# Fitting a minibinder to the SIRV coat protein

A proline at the start of a helix is the landmark of this site on the SIRV coat protein. Beyond it, the target's helix presents a small alanine and glycine among larger hydrophobic side chains, then a lysine and an arginine. A helical minibinder of 69 residues lies across this surface.

Target sequence: MQTNVPKFTAVAEQVSAVLSQYGITGPNRAIYQGFGLKVARALNRLGGGPALVNMINGLKAYYISAFNANPTVLDAVTDIITGSPTGYVSGGSGHHHHHH

Starting binder: MIEELYEIFKHLSLTELKEVYEIFSRIDKGDISGPMVQEYIPFAKHFGIKKKDLKDVLKLLERLIKEKQ

A model of the two together, with the target as the first chain:
Amino acid sequence: MQTNVPKFTAVAEQVSAVLSQYGITGPNRAIYQGFGLKVARALNRLGGGPALVNMINGLKAYYISAFNANPTVLDAVTDIITGSPTGYVSGGSGHHHHHH
Amino acid sequence: MIEELYEIFKHLSLTELKEVYEIFSRIDKGDISGPMVQEYIPFAKHFGIKKKDLKDVLKLLERLIKEKQ
Repeated sequence: MQTNVPKFTAVAEQVSAVLSQYGITGPNRAIYQGFGLKVARALNRLGGGPALVNMINGLKAYYISAFNANPTVLDAVTDIITGSPTGYVSGGSGHHHHHH
Repeated sequence: MIEELYEIFKHLSLTELKEVYEIFSRIDKGDISGPMVQEYIPFAKHFGIKKKDLKDVLKLLERLIKEKQ
């Protein structure tokens, strides 16, 4: 079975930068990185559509409930991984990928 | 399990890795005091980490710490 690690690896530095912008440090940073990896897994397995949305919403609810995670940070991490910004991200990667 | 943890932990700073190492070390010893240990128990379970796996997680963290020193 294909793991979801390659998708997360591709954006992990951008996720790390966003966490720093929100002041997420220490052991709490790993919790948000783990959320990002789970979102990447869901994206790789489901591709998109309502099934992906439901899975991501469930993950967000779990992280809020279990870890008191900041929903704004969870949304920002989700947007980086799925490519669907809920707002703009200044200072991201300075280069366009092939289709941008 | 270990592949996923590697990807999560490799983006942590040296200081952050040492903090996470201490948390997993406390869990391995049965020391459940403190708010971050309490959060890390369900976090570990969320990634399928069982008691028998804790030594492997500590070895992974130790390797990452040495790589950054």

All structures and outcomes here come from a structure prediction model, so real binding may differ. Each trial makes replacements in the current lead, the best binder so far, beginning with the starting design.

## Trial 1

What happens with methionine in place of Glu4, glutamine in place of Glu19 and threonine in place of Phe43? The binder's Glu4 touches target Leu37 and forms a salt bridge with Arg41, while Glu19 meets target Pro27. Phe43, in the third helix, covers target Ala30, Ile31, Gly34 and Phe67.

Prediction: A large loss, with no reliable placement of the binder. Threonine is probably too small and polar to cover that hydrophobic patch, though removing the salt bridge may also matter.

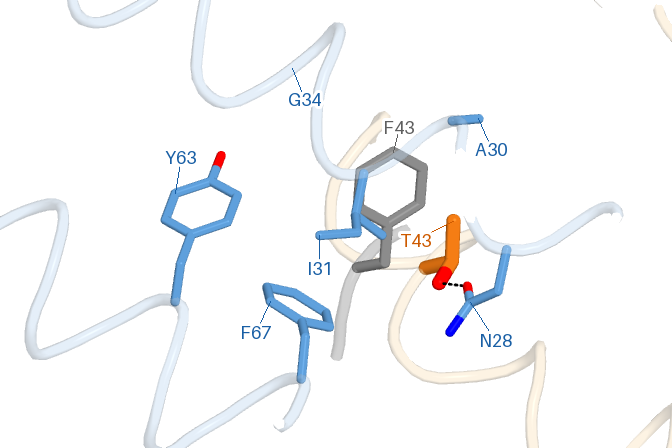
Threonine (orange) in place of Phe43 (gray), with target residues including Ala30, Ile31, Gly34 and Phe67 in blue. These views use one predicted model apiece and draw its polar contacts as dashes; a bond that most other predictions lack is treated as absent in the text.

## Trial 2

How does the binder fare with tryptophan in place of Glu4 and tyrosine in place of Leu12? Glu4, in the first helix, pairs with target Arg41. Leu12, in the following loop, rests against target Arg29 and Ala30.

Prediction: The loss is large, and the model finds no convincing complex. Tryptophan offers the arginine no negative charge, and either ring may be too bulky.

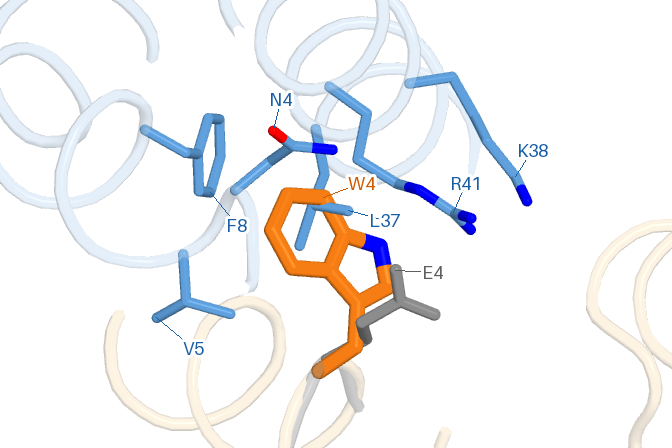
Tryptophan in place of Glu4, overlaid on the earlier pose near target Val5, Leu37 and Arg41.

## Trial 3

What comes of tryptophan in place of both Val20 and Ile23? These residues of the binder's second helix both lean on target Pro27.

Prediction: A large loss. The binding position becomes uncertain, plausibly because the proline is already closely surrounded and leaves little room for two indole rings.

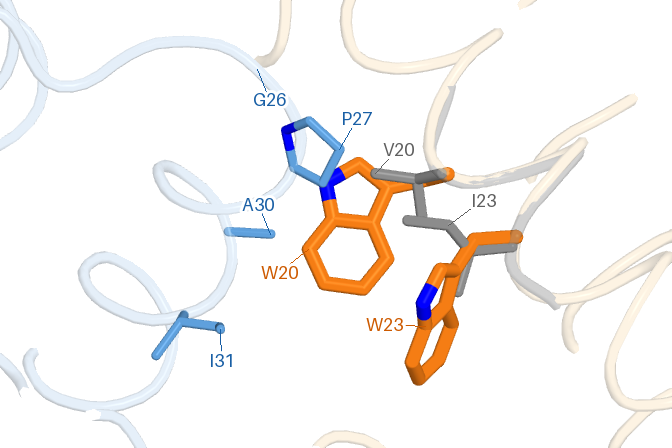
Tryptophans in place of Val20 and Ile23, overlaid on the earlier pose near target Gly26, Pro27, Ala30 and Ile31.

## Trial 4

What about threonine in place of Ile8 and aspartate in place of Glu39? Ile8 reaches from the first helix to target Ala30, Gln33, Gly34 and Leu37. Glu39, in the third, only grazes target Asn28, Ile31 and Phe67.

Prediction: This pair brings a large loss. Thr8 keeps target Ala30 and Gln33 but no longer reaches Gly34 or Leu37, while Asp39 remains peripheral. Reduced hydrophobic packing at position 8 seems the likelier cause.

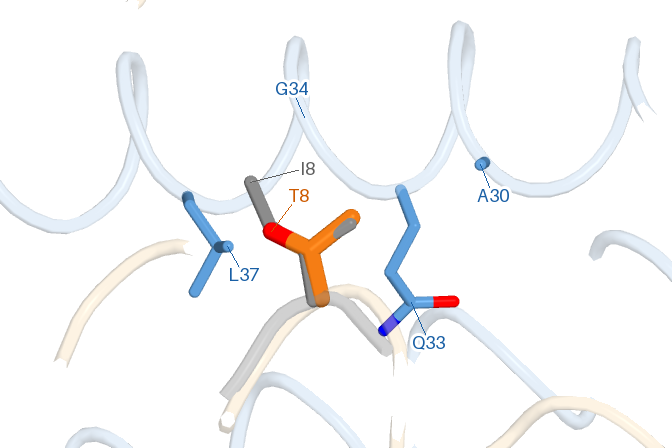
Threonine in place of Ile8, facing target Ala30, Gln33, Gly34 and Leu37.

## Trial 5

What does shortening two acids do, with aspartate in place of both Glu4 and Glu16? Glu4 contacts target Leu37 and Arg41. Glu16, in the second helix, hydrogen-bonds to the backbone of target Gly26 and forms a salt bridge with Arg29.

Prediction: A gain, and both replacements enter the current lead. Asp4 preserves the packing and the salt bridge, while Asp16 still touches target Gly26 but loses both polar interactions. These contacts do not explain the improvement.

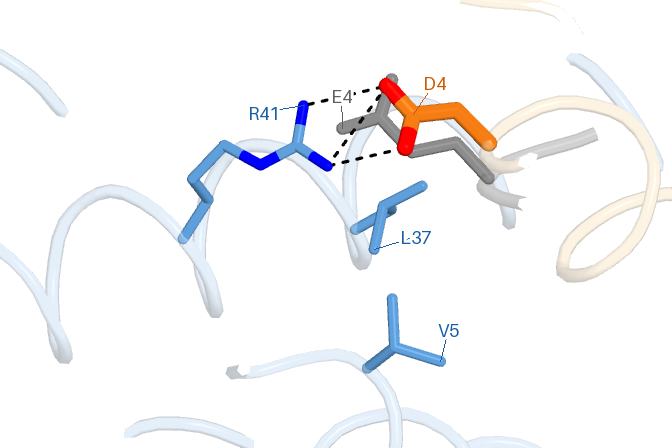
Aspartate in place of Glu4, beside target Val5, Leu37 and Arg41.

## Trial 6

How do alanine in place of Glu7 and glutamate in place of Phe43 affect the fit? Glu7, in the first helix, hydrogen-bonds to target Thr9. Phe43 covers the patch around target Ile31 and Gly34.

Prediction: A large loss follows, with no dependable docking arrangement. The likely problem is Glu43, since burying a charge against nonpolar groups strips away its water without supplying a partner.

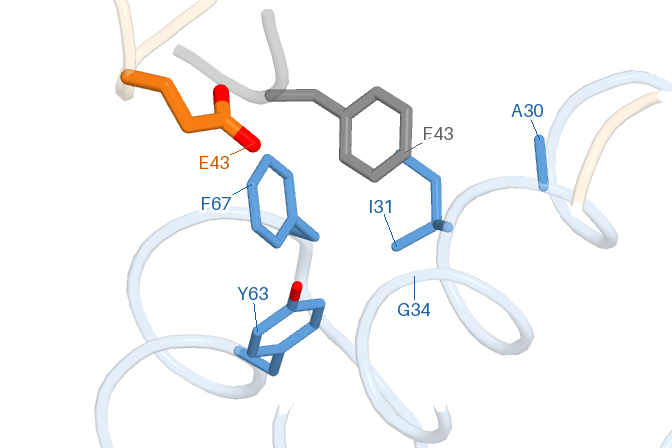
Glutamate in place of Phe43, overlaid on the earlier pose near target Ala30, Ile31, Gly34 and Phe67.

## Trial 7

What follows from leucine in place of both Asp16 and His46, plus tyrosine in place of Phe47? Asp16 touches target Gly26. In the third helix, His46 lies against target Lys38, Tyr62 and Tyr63, hydrogen-bonding to Tyr63 and, through its own backbone, to Lys38. Phe47 meets target Gly34 and Lys38.

Prediction: The trio gives a large loss, and the binder cannot be placed with confidence. Tyrosine's added hydroxyl may fit poorly against the target helix, but neither leucine can be ruled out.

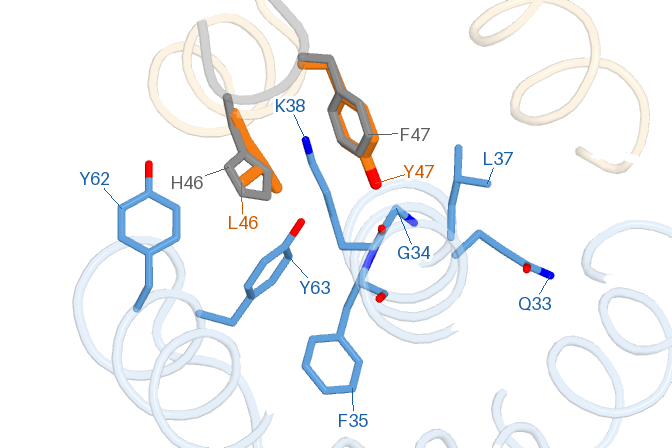
Leucine in place of His46 and tyrosine in place of Phe47, overlaid on the earlier pose near target Gly34, Lys38, Tyr62 and Tyr63.

## Trial 8

What does a charge reversal do, with lysine in place of Glu39? In the current lead, this glutamate rests against target Phe67.

Prediction: A gain, and Lys39 is carried forward. It lies along target Ile31 and Phe67 and hydrogen-bonds to Asn28 and the backbone of Phe67. This lone replacement earns the credit, probably because its carbon chain suits the hydrophobic surface while its amino group reaches the oxygens beyond.

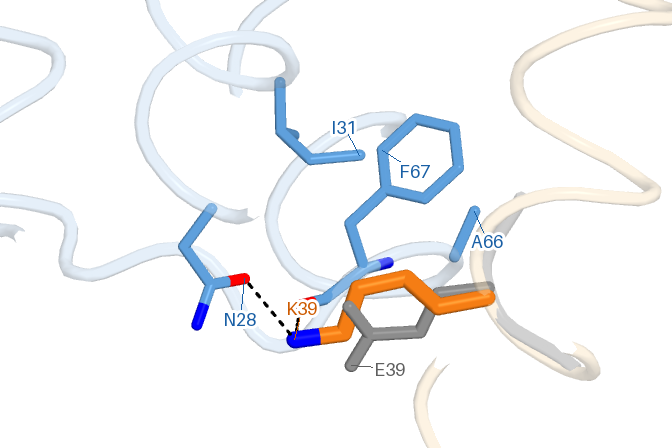
Lysine in place of Glu39, among target Asn28, Ile31, Ala66 and Phe67.

## Trial 9

How does the third helix respond to asparagine in place of Phe43 and valine in place of His46? Phe43 spans target Ala30, Ile31, Gly34 and Phe67, and His46 meets target Lys38, Tyr62 and Tyr63.

Prediction: The result is a large loss, without a trustworthy pose. All three polar substitutes for Phe43 have now accompanied large losses. That suggests its hydrophobic ring matters, although each came with other replacements.

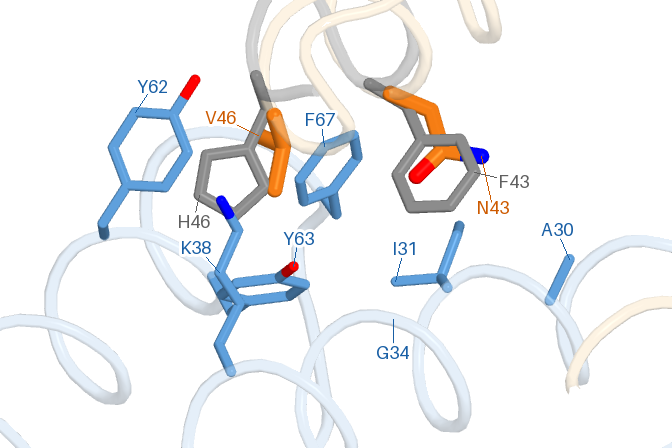
Valine in place of His46 and asparagine in place of Phe43, near target Ile31, Lys38, Tyr63 and Phe67.

## Trial 10

What happens with valine in place of Glu7 and isoleucine in place of His46? Glu7 now only brushes target Phe8 and Thr9, while His46 sits by target Lys38 and Tyr62 and hydrogen-bonds to Tyr63.

Prediction: Little change, so the current lead stays. Val7 picks up target Phe8 and Leu37. Ile46 keeps target Lys38 and Tyr62 but loses Tyr63, and the binder's Phe43 slips off target Ala30 and Gly34. New and lost contacts may cancel out.

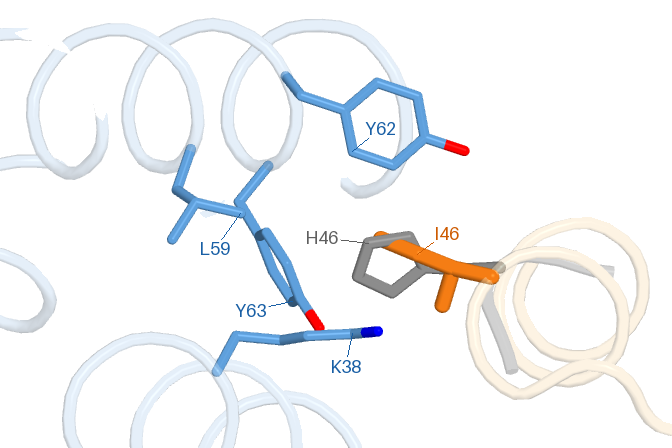
Isoleucine in place of His46, beside target Lys38, Leu59, Tyr62 and Tyr63.

## Trial 11

What is the effect of proline in place of His11? This loop residue, just after the binder's first helix, touches target Thr9 and Ala12.

Prediction: Essentially a tie, and the replacement is set aside. Pro11 meets target Gln33 instead. Elsewhere, binder Phe9 reaches target Ala30, and binder Asp16 forms a salt bridge with target Arg29. The loop appears to accept a rigid residue without clear benefit.

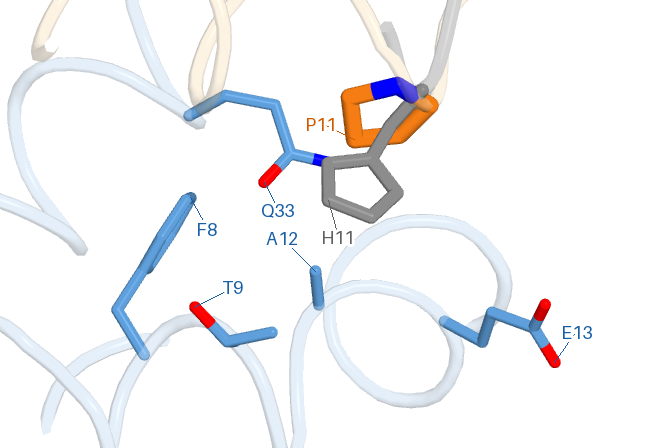
Proline in place of His11, near target Thr9, Ala12 and Gln33.

## Trial 12

What about asparagine in place of Lys10, glutamate in place of Lys39 and tryptophan in place of Tyr40? Lys10 hydrogen-bonds to target Thr9, and Lys39 to target Asn28 and Phe67. Tyr40, in the third helix, touches target Pro27 and Ile31 and hydrogen-bonds to the proline's backbone.

Prediction: A large loss. All those hydrogen bonds disappear, though Trp40 retains the packing. Binder Met36 leaves target Pro27, and binder Phe43 leaves target Ala30 and Gly34. Undoing the favorable Lys39 probably contributes, and tryptophan's bulk may disturb its neighbors.

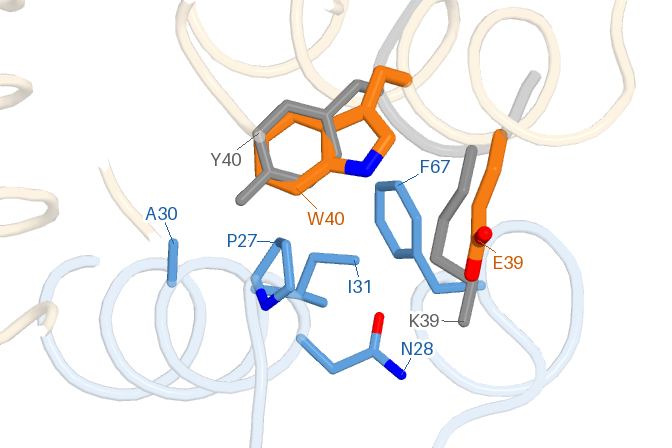
Glutamate in place of Lys39 and tryptophan in place of Tyr40, facing target Pro27, Asn28, Ile31 and Phe67.

## Trial 13

How do isoleucine in place of Glu7, proline in place of His11 and phenylalanine in place of Tyr40 combine? Glu7 skims target Phe8 and Thr9, His11 touches target Thr9 and Ala12, and Tyr40 contacts target Pro27 and Ile31.

Prediction: Together they yield a gain, and all three join the current lead. Ile7 nestles against target Phe8 and Leu37, and Pro11 meets target Gln33. Phe40 gives up tyrosine's hydrogen bond but adds target Ala30 to its packing. Since proline alone changes little, better hydrophobic contact at 7 or 40 is a reasonable explanation, though neither is isolated.

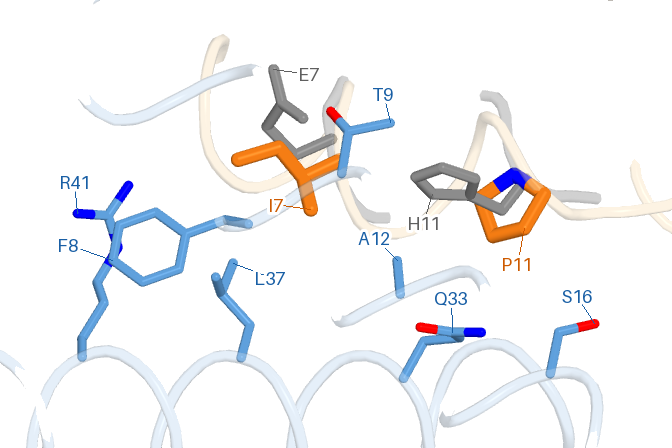
Isoleucine in place of Glu7 and proline in place of His11, near target Phe8, Ala12, Gln33 and Leu37.

## Trial 14

What comes of threonine in place of Pro11, glutamate in place of Asp16 and lysine in place of Glu19? The old residues touch target Gln33, Gly26 and Pro27 respectively, with Asp16 now hydrogen-bonded to the glycine's backbone.

Prediction: No clear gain or loss, and the current lead stands. Thr11 adds contact with target Ala12 and a hydrogen bond to Gln33, while Glu16 and Lys19 keep the existing contacts. An extra hydrogen bond need not help, perhaps because it only replaces one with water.

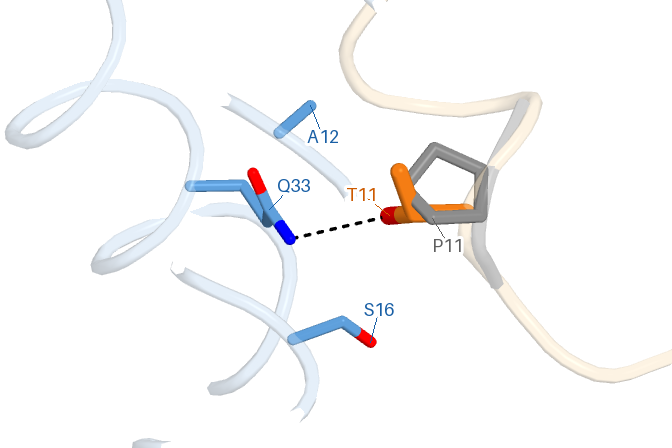
Threonine in place of Pro11, beside target Ala12, Ser16 and Gln33.

## Trial 15

How does the binder fare with alanine in place of Glu3, arginine in place of Leu12 and tryptophan in place of Phe47? Glu3, in the first helix, touches target Val5. Leu12 rests on target Arg29 and Ala30, and Phe47 on target Gly34 and Lys38.

Prediction: The loss is large. Arg12 hydrogen-bonds to the backbone of target Gly26 but brings its positive charge close to target Arg29. Trp47 adds target Leu37, Ala3 nearly loses target Val5, and binder Pro11 and Phe43 shift their contacts. Charge repulsion is a plausible cause, possibly alongside crowding by tryptophan.

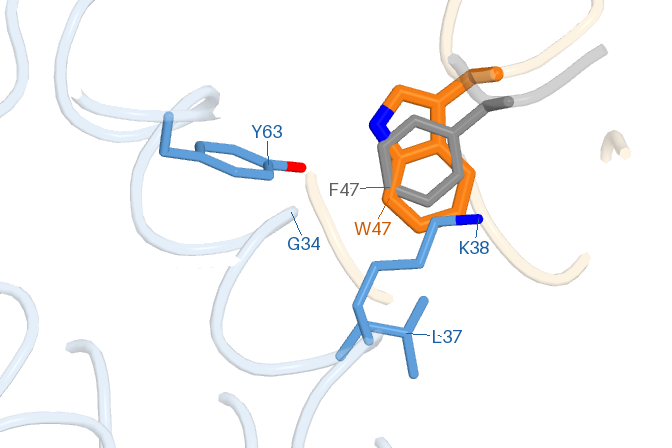
Tryptophan in place of Phe47, near target Gly34, Leu37, Lys38 and Tyr63.

## Trial 16

What do two amides do, with glutamine in place of Ile7 and asparagine in place of Lys39? Ile7 contacts target Phe8 and Leu37, while Lys39 links target Asn28, Ile31 and Phe67.

Prediction: A loss. Gln7 keeps only target Phe8, Asn39 keeps only target Ile31, and binder Phe43 leaves target Gly34. Glutamine probably suits the hydrophobic patch less well, and asparagine seems too short for lysine's hydrogen bonds.

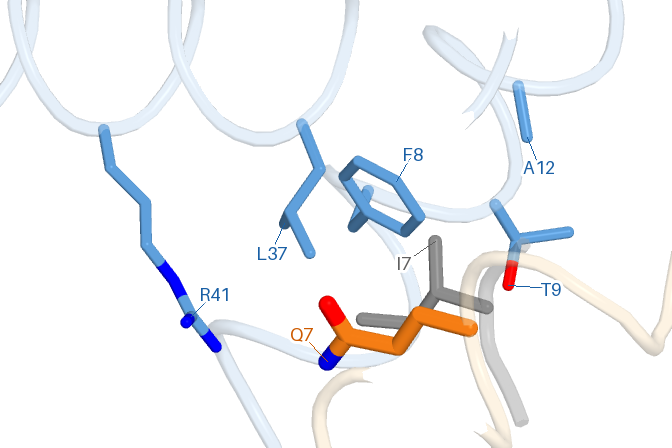
Glutamine in place of Ile7, near target Phe8, Thr9 and Leu37.

## Trial 17

What happens with phenylalanine in place of Ile32 and glutamate in place of Lys52? Ile32 sits in a binder loop and Lys52 in the fourth helix, neither in lasting contact with the target.

Prediction: The outcome is about level, and neither replacement is kept. Both new residues stay off the interface, which probably explains the indifference. Binder Phe43 loses target Gly34 here too, so that contact alone is a poor guide to outcomes.

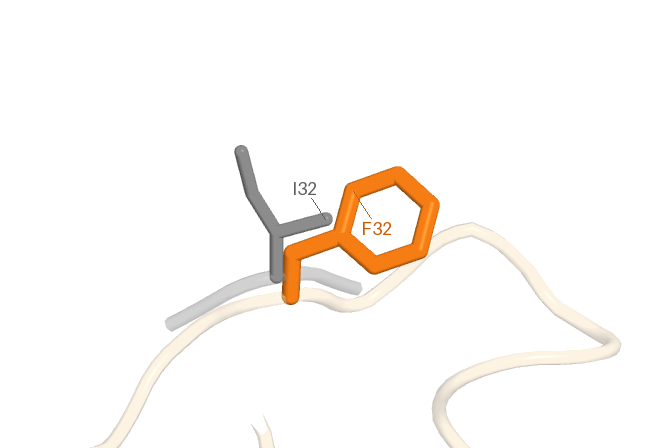
Phenylalanine in place of Ile32, with no target residue near enough to draw.

## Trial 18

What does leucine in place of Glu19 do? This glutamate in the second helix lies against target Pro27.

Prediction: No appreciable change, and the current lead remains. Leucine touches the same proline, as lysine does in trial 14, suggesting that this contact depends little on charge.

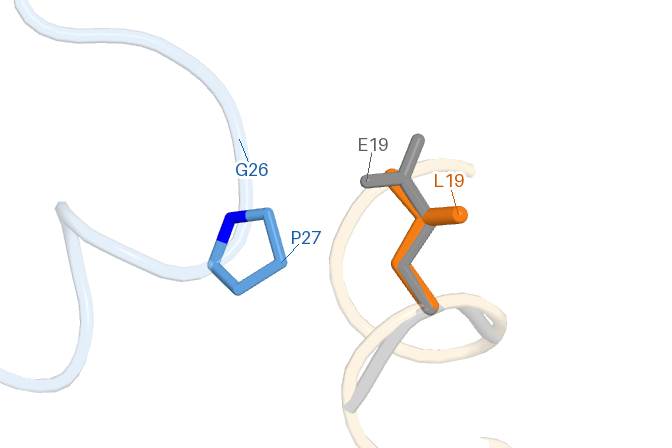
Leucine in place of Glu19, beside target Gly26 and Pro27.

## The resulting design

The best design comes from trial 13 and represents a large predicted gain over the start, with a confidently modelled interface. Its replacements are Asp4, Ile7, Pro11, Asp16, Lys39 and Phe40.

Final binder: MIEDLYIIFKPLSLTDLKEVYEIFSRIDKGDISGPMVQKFIPFAKHFGIKKKDLKDVLKLLERLIKEKQ

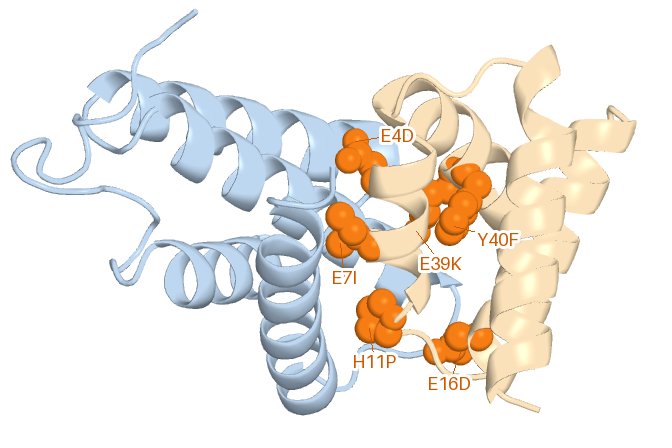
The final complex, with the target pale blue, the binder pale orange and side chains that differ from the start as orange spheres.

## What this target wants

The predictions favor hydrophobic cover for the target helix from Pro27 to Lys38. The binder supplies it with aliphatic Ile8 and Leu12 and the rings of Phe40, Phe43 and Phe47. Its Ile7 extends the cover to target Phe8, while Val20, Ile23 and Met36 surround the target's proline.

Around that core, the favored design has an acid at position 4 for target Arg41, another at 16 beside target Gly26, and histidine at 46 by target Lys38 and Tyr63. Lysine at 39, reaching target Asn28 and Phe67, is the only replacement with a predicted gain on its own. Binder positions 11 and 19 appear tolerant.

The predictions argue against polar residues at binder positions 8 and 43, a positive charge at 12 beside target Arg29, paired tryptophans at 20 and 23, and larger aromatics at 47. These cautions all come from combined replacements, so the blame at any one position remains an inference.